# A nanobody against a Calicophoron daubneyi fatty-acid binding domain

A glycine sits just past the end of a helix in this site, its backbone unshielded by any side chain, with two glutamates nearby. The target is a lipocalin/cytosolic fatty-acid binding domain-containing protein from Calicophoron daubneyi, and the binder is a nanobody, numbered sequentially along its chain.

Target: MSKFAGTWKFVSNENLEELLTAIGMNEDFIAKSRDDKPTMIIAVSDNDIHMRTEGWTGNLDENLTFDVCSEHKLPSGETYQVTITKESDTRMKAVFTGTATPGHTIYEIRGNELHVSTTAGGVTGKSIFVKS

Starting nanobody: QVQLVESGGGLVQAGGSLRLSCTASGRTFSISSMAWFRQAPGKEREFLATVFWDSGRTYYMDSVKGRFTISRDKGKNTVYLQMDSLKPEDTAVYYCTANLKELPGKYYWGQGTQVTVSS

This is the structural model for those sequences.
């Protein structure tokens, strides 16, 4: 069973407002996100990963196949490409391109914590979750 | 649809200043924020600063904070970037962007203006 699989409860953010600003979210969304305490639900198979994020700002479902570039669409209609790679049993990296603010997200297990770090537009935002 | 036109780029010596401007025009739109990005040769686009249109609140990256100032003129649909104490590392194409209230996360981009800072 993957160490990523399970339900992860929000602990903290760092630089979230700066990241959301850099990727072009509006001020009202950013304000709403300050108080959001999302839950991540992750299911992993040999080649696939499903990540669901539930929060006050809304719910997001992501279905990815490891090492396969796939096209995704923002709510604005703008498309981008994502490739997620399993770097170890405790680390995965999703690279996104074809957008105005290309970048990556690092998912890393540290004990019972999930560390999620997104870099886009030269700005890095971080979130920490703990396994429920 | 919104169109963005930047101006004010050019060649300047290190320690000098430039003022960029960017005017948004087009059919009915509601600006949420305007921002500046830059892209140096061989590098990814880099967010520099934003101003939120209604509140006037600003955000700056640490690399430019204290040297660059973003401002807006709501009546002219224009954003400005005052760049002081310029360094050769600031050499890049500078892009104006806008986000609309109706389409969060979608950037409208100008064509860019070249800024070259000589040592």
């Amino acid at each position: 069973m993957s160490k990523f699989a399970g339900t992860w409860k929000f602990v903290s953010n760092e630089n979230l407002e700066e990241l959301l600003t850099a990727i072009g979210m509006n001020e009202d969304f950013i304000a709403k996100s300050r108080d959001d305490k999302p839950t991540m639900i992750i299911a992993v198979s040999d080649n696939d990963i499903h990540m669901r994020t539930e929060g006050w700002t809304g719910n997001l479902d992501e279905n990815l196949t490891f090492d396969v570039c796939s096209e995704h669409k923002l709510p604005s209609g703008e498309t981008y490409q994502v490739t997620i790679t399993k770097e170890s049993d405790t680390r995965m990296k999703a690279v996104f391109t074809g957008t105005a603010t290309p970048g990556h997200t690092i998912y890393e297990i540290r004990g019972n914590e999930l560390h999620v770090s997104t870099t886009a537009g030269g700005v890095t935002g971080k979130s920490i979750f703990v396994k429920s | 649809q919104v169109q963005l036109v930047e101006s004010g780029g050019g060649l300047v010596q290190a320690g000098g200043s430039l003022r960029l401007s960017c005017t948004a025009s087009g059919r009915t739109f509601s600006i949420s924020s305007m921002a500046w990005f830059r892209q140096a040769p061989g590098k990814e686009r880099e967010f520099l600063a934003t101003v939120f249109w209604d509140s006037g609140r600003t955000y700056y990256m640490d690399s430019v904070k204290g040297r660059f100032t973003i401002s807006r003129d709501k009546g002219k649909n224009t954003v400005y970037l005052q760049m002081d104490s310029l360094k050769p590392e600031d050499t890049a194409v500078y892009y104006c962007t806008a986000n609309l209230k109706e389409l969060p996360g979608k950037y409208y981009w100008g064509q860019g203006t070249q800024v070259t800072v000589s040592s």

Every structure here, and every verdict on binding, comes from computation rather than measurement. Each variant is made from the baseline, the best design so far, and compared with it. Mutated residues are the binder's, and the residues they touch are the target's.

## Phe52→Pro/Pro104→Gly

Phe52 in CDR2 rests against the target's helical Thr21, Glu27 and Ile30, while Pro104 in CDR3 only grazes the Gly24–Asn26 loop and Ser76. The variant's predicted grip is far looser, with no reliable placement on the target. Losing the aromatic ring and loosening CDR3 could each contribute.

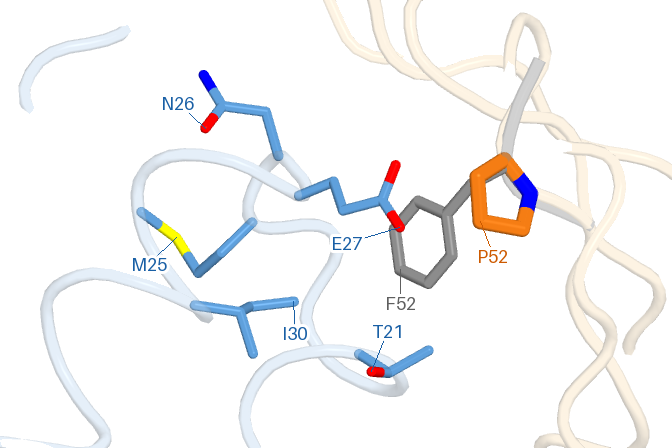
Phe52→Pro laid onto the baseline pose near Thr21, Glu27 and Ile30, with the old side chain gray, the new one orange and target residues blue. Dashes in these pictures mark polar contacts in a single prediction; the discussion ignores those that don't recur across predictions.

## Arg57→Ser/Asn99→Gln

Arg57 in CDR2 forms a salt bridge with Glu27, though it lies near the like-charged Arg34. Asn99 in CDR3 packs against Gly24. Introducing the pair sharply lowers predicted affinity and leaves the pose uncertain. Serine cannot keep the salt bridge, and glutamine may crowd the loop.

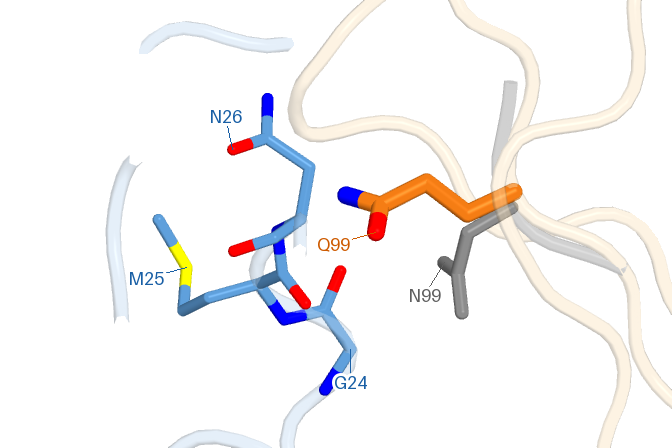
Asn99→Gln laid onto the baseline pose beside Gly24, Met25 and Asn26.

## Ser32→Leu/Leu103→Phe

Both positions are peripheral: Ser32 in CDR1 brushes Asn26 and Glu27, and Leu103 in CDR3 brushes Ser76. Carrying these mutations, the binder is expected to bind far worse, and no dependable complex emerges. Such faint original contacts do not explain the loss.

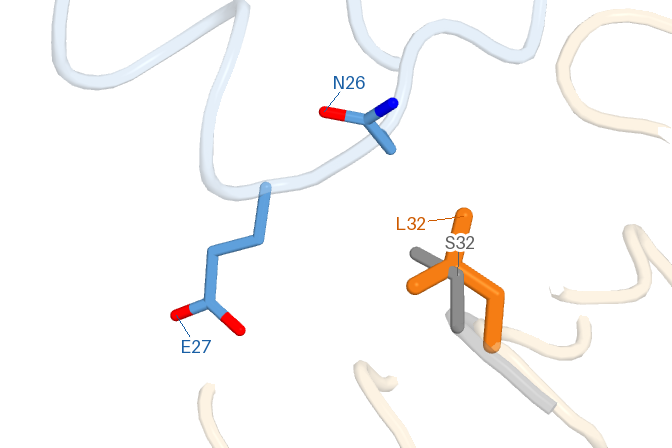
Ser32→Leu beside Asn26 and Glu27.

## Ser55→Asn/Asn99→Tyr/Pro104→Gly

Ser55 in CDR2 hydrogen-bonds to Glu27, while Asn99 and Pro104 face the Gly24 loop. The modelled interface is much weaker, with no settled pose. A tyrosine may be too large at 99, but its effect cannot be separated from the others.

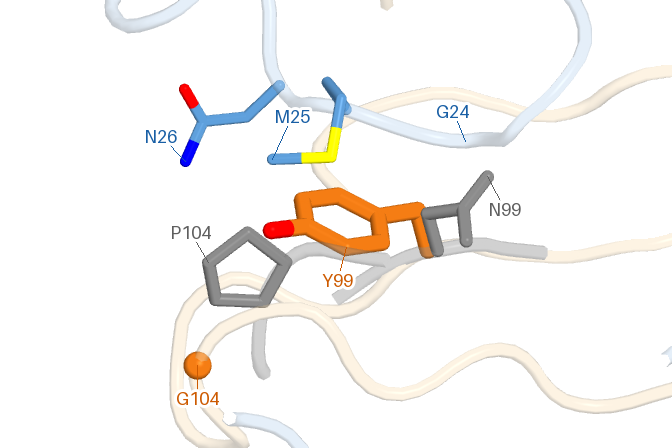
Asn99→Tyr and Pro104→Gly laid onto the baseline pose near Gly24, Met25 and Asn26.

## Tyr107→Leu

Tyr107 in CDR3 hydrogen-bonds to the backbone of Thr21, Ala22 and Gly24, and lies against Ala22, Ile23, Gly24 and Ala100. The variant's predicted grip is far tighter, and it becomes the baseline.

Leucine gives up the hydrogen bonds and packs against only Ile23 and Gly24. Around it, the binder's Phe37 moves from Thr101 to Gly121, its Phe47 trades packing on Gly121 for Val123, and its Lys106 reaches Glu78. The local contacts alone do not explain the gain; perhaps leucine lets the whole face seat better.

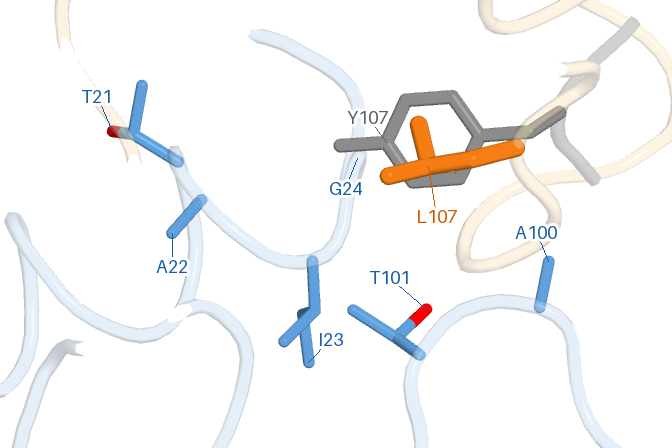
Tyr107→Leu among Thr21, Ala22, Ile23, Gly24, Ala100 and Thr101.

## Tyr59→Arg/Asn99→Ser

In this baseline, Tyr59 in CDR2 packs against Glu18 and Thr21, and Asn99 both touches Gly24 and hydrogen-bonds to its backbone. Introducing the pair raises predicted affinity, and both mutations are carried forward.

Arg59 keeps the Thr21 contact and forms a salt bridge with Glu17, despite the nearby Arg34. Ser99 preserves what asparagine did, while the binder's Lys106 loses a salt bridge to Glu78. The new charge pair is the likelier source of the gain, though neither mutation is tested alone.

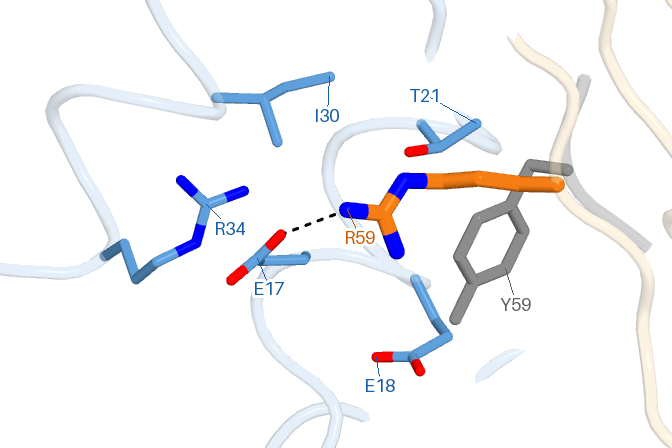
Tyr59→Arg near Glu17, Glu18, Thr21, Ile30 and Arg34.

## Thr50→Ile/Phe52→Leu/Ser55→Pro

These CDR2 residues span the helical face: Thr50 touches Thr21, Phe52 covers Glu27 and Ile30, and Ser55 bonds to Glu27. With all three replaced, the binder is predicted to bind far worse and finds no convincing pose. Proline has no hydroxyl for Glu27, and leucine may cover Ile30 less well.

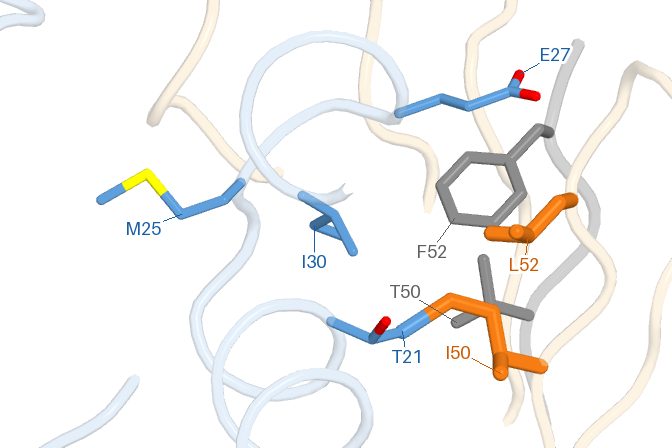
Phe52→Leu and Thr50→Ile near Thr21, Met25, Glu27 and Ile30.

## Phe52→Met/Gly105→Pro/Leu107→Phe

Besides Phe52, this variant alters Gly105 in CDR3, which hydrogen-bonds backbone to backbone with Gly24, and Leu107, now against Ile23, Gly24 and Thr101. The computed interface weakens greatly, and the pose is unresolved. Proline lacks an amide hydrogen and restricts the backbone, so it could disrupt the Gly24 pairing, though any of the three may be responsible.

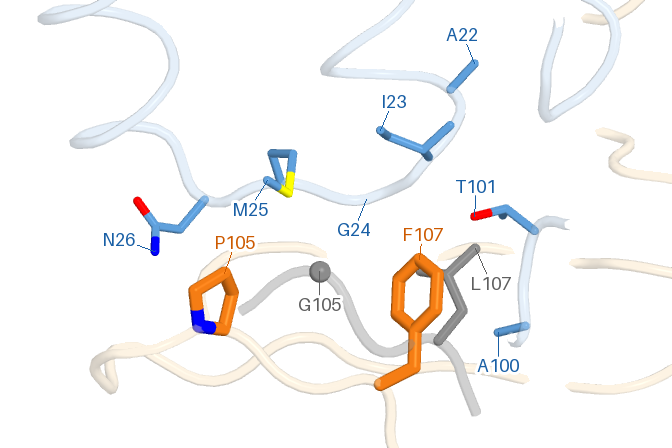
Leu107→Phe and Gly105→Pro beside the Ala22–Asn26 stretch, Ala100 and Thr101.

## Phe52→Tyr/Leu107→Ala

Phe52 and Leu107 supply nonpolar contact with Ile30 and Ile23, respectively. The variant's modelled grip is far looser.

Tyr52 keeps Glu27 but loses Ile30, and Ala107 retains only Ile23. The binder's Phe47 also leaves Val123, and its Ser99 loses the bond to Gly24. Thinner packing in both regions probably accounts for the decline.

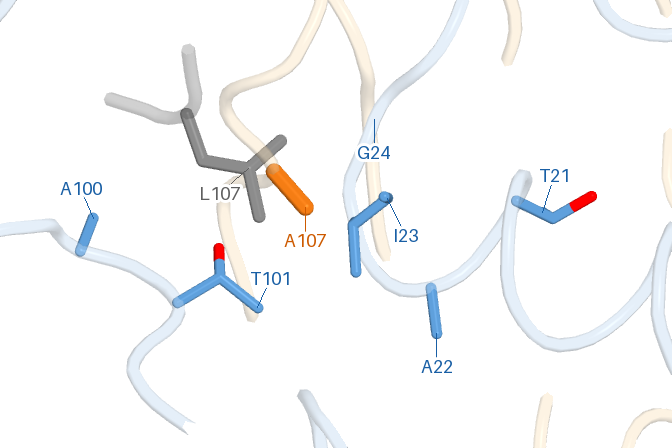
Leu107→Ala among Thr21, Ala22, Ile23, Gly24, Ala100 and Thr101.

## Ser55→Thr/Arg57→Trp/Leu107→Ile

Ser55 and Arg57 are the polar partners of Glu27, and Leu107 lies against Ile23, Gly24 and Thr101. Introducing these mutations greatly lowers predicted affinity, leaving no trustworthy pose. Tryptophan removes the positive charge, and branching near the backbone may make threonine and isoleucine awkward substitutes.

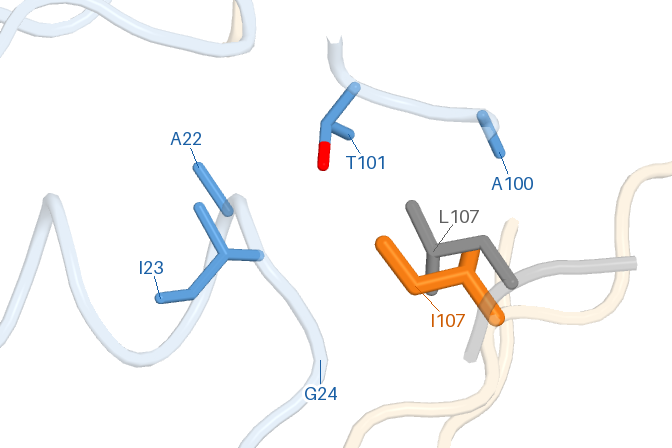
Leu107→Ile near Ala22, Ile23, Gly24, Ala100 and Thr101.

## Ser32→Gly/Phe52→Leu/Ser55→Glu

Ser32 skims Asn26, while Phe52 and Ser55 both meet Glu27. Carrying this set, the binder is expected to bind far worse, and its placement is uncertain. Glu55 would put a negative charge beside Glu27, and repulsion may compound the loss of the ring.

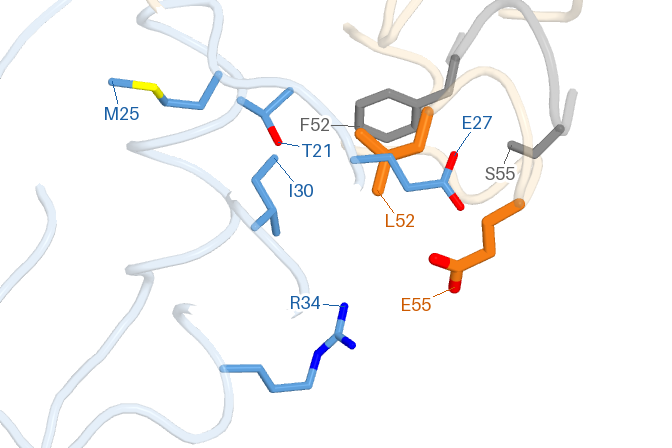
Phe52→Leu and Ser55→Glu near Thr21, Glu27, Ile30 and Arg34.

## Ser55→Asp/Arg57→Thr

This pair changes only the residues that give Glu27 its hydrogen bond and salt bridge. The modelled interface is much weaker.

Asp55 makes no lasting contact, and Thr57 scarcely reaches Glu27. The binder's Lys106 regains its salt bridge with Glu78, evidently without compensating. This is the clearest suggestion that Glu27 needs complementary partners.

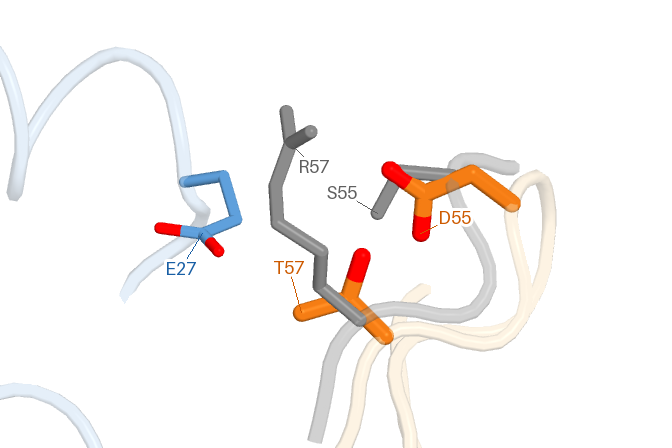
Ser55→Asp and Arg57→Thr beside Glu27.

## Arg59→Ile/Leu107→Tyr

Arg59 pairs with Glu17, and Leu107 sits against Ile23, Gly24 and Thr101. The variant's predicted grip is far looser.

Ile59 still touches Glu17 and Thr21 but cannot form a salt bridge, and the binder's Arg57 loses its own bridge to Glu27. Tyr107 bonds to the Thr21 backbone again and packs against Ile23 and Gly24. Both the lost charge pairs and the return of tyrosine plausibly contribute.

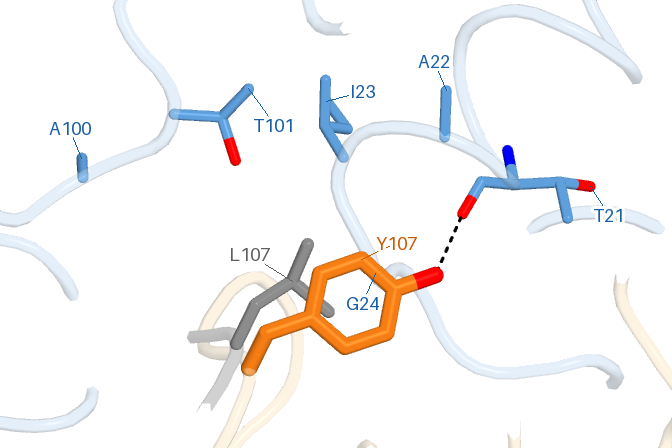
Leu107→Tyr among Thr21, Ala22, Ile23, Gly24, Ala100 and Thr101.

## Ser32→Glu

Ser32 has only a glancing contact with Asn26. Introducing glutamate leaves predicted affinity about the same, so the baseline stays. Glu32 packs against Asn26 and hydrogen-bonds to the Glu27 backbone, but the cost of partly burying a charge may cancel that benefit.

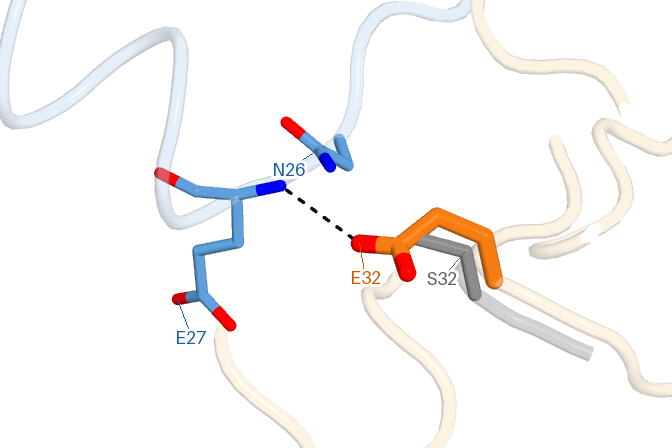
Ser32→Glu beside Asn26 and Glu27.

## Ser32→Glu/Leu100→Glu/Lys106→Tyr

Alongside Ser32, this variant changes two CDR3 residues: Leu100, which has no steady contact, and Lys106, which lies against Glu78. Carrying all three, the binder is predicted to bind better and becomes the baseline.

Glu32 repeats its contacts, and the binder's Glu100 stays clear of the target. Tyr106 bonds to the Thr21 backbone and covers Ala22, Ile23 and Gly24, much as Tyr107 originally did. Elsewhere in the binder, Pro104 gains Met25 and Pro75 and Phe37 regains Thr101, while Ser99 leaves Gly24 and Leu107 leaves Ile23. Tyr106 is the likeliest contributor, perhaps reaching the helix end more comfortably from this position, but it is not tested alone.

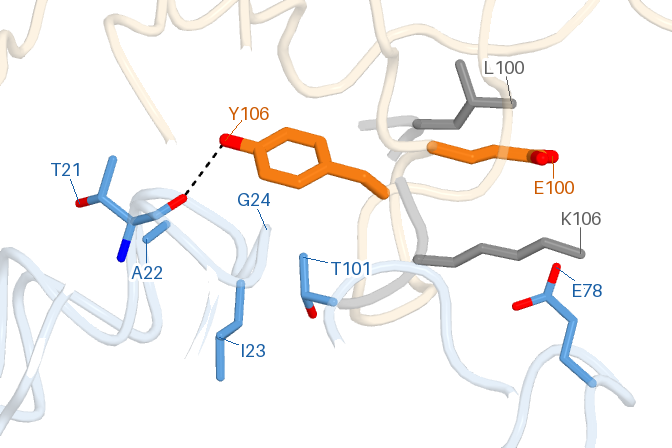
Lys106→Tyr and Leu100→Glu with the Thr21–Gly24 stretch, Glu78 and Thr101.

## What this target wants

The best design carries Ser32→Glu/Tyr59→Arg/Asn99→Ser/Leu100→Glu/Lys106→Tyr/Tyr107→Leu. It is predicted to bind far better than the start, with a confidently modelled interface.

Final nanobody: QVQLVESGGGLVQAGGSLRLSCTASGRTFSIESMAWFRQAPGKEREFLATVFWDSGRTRYMDSVKGRFTISRDKGKNTVYLQMDSLKPEDTAVYYCTASEKELPGYLYWGQGTQVTVSS

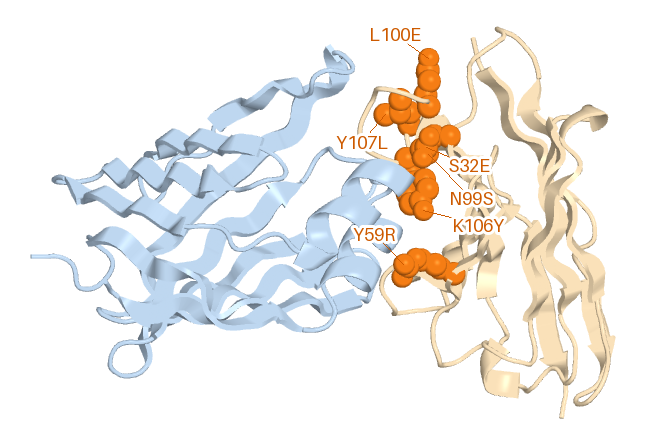
The final complex, with the target pale blue, the binder pale orange and side chains that differ from the start as orange spheres.

The predictions favor complementary partners for the target's helical glutamates: Arg59 for Glu17, and Arg57 with the small hydroxyl of Ser55 for Glu27. They also favor keeping Phe52 over Ile30.

Around the target's Gly24, they favor Gly105 for backbone pairing and Tyr106 across the helix end. Leucine at 107 brings the largest predicted gain, although it finally rests against Ser76. The binder's framework residues Phe37, Phe47, Met61 and Trp109, never varied, supply nonpolar contact around the target's Ala100, Thr101 and Val123, and Phe47 bonds to the Gly121 backbone.

The predictions disfavor acidic residues at 55, uncharged ones at 57, replacements for Phe52, larger side chains at 99 and proline at 105. Each was tried only alongside other mutations, so these cautions are provisional.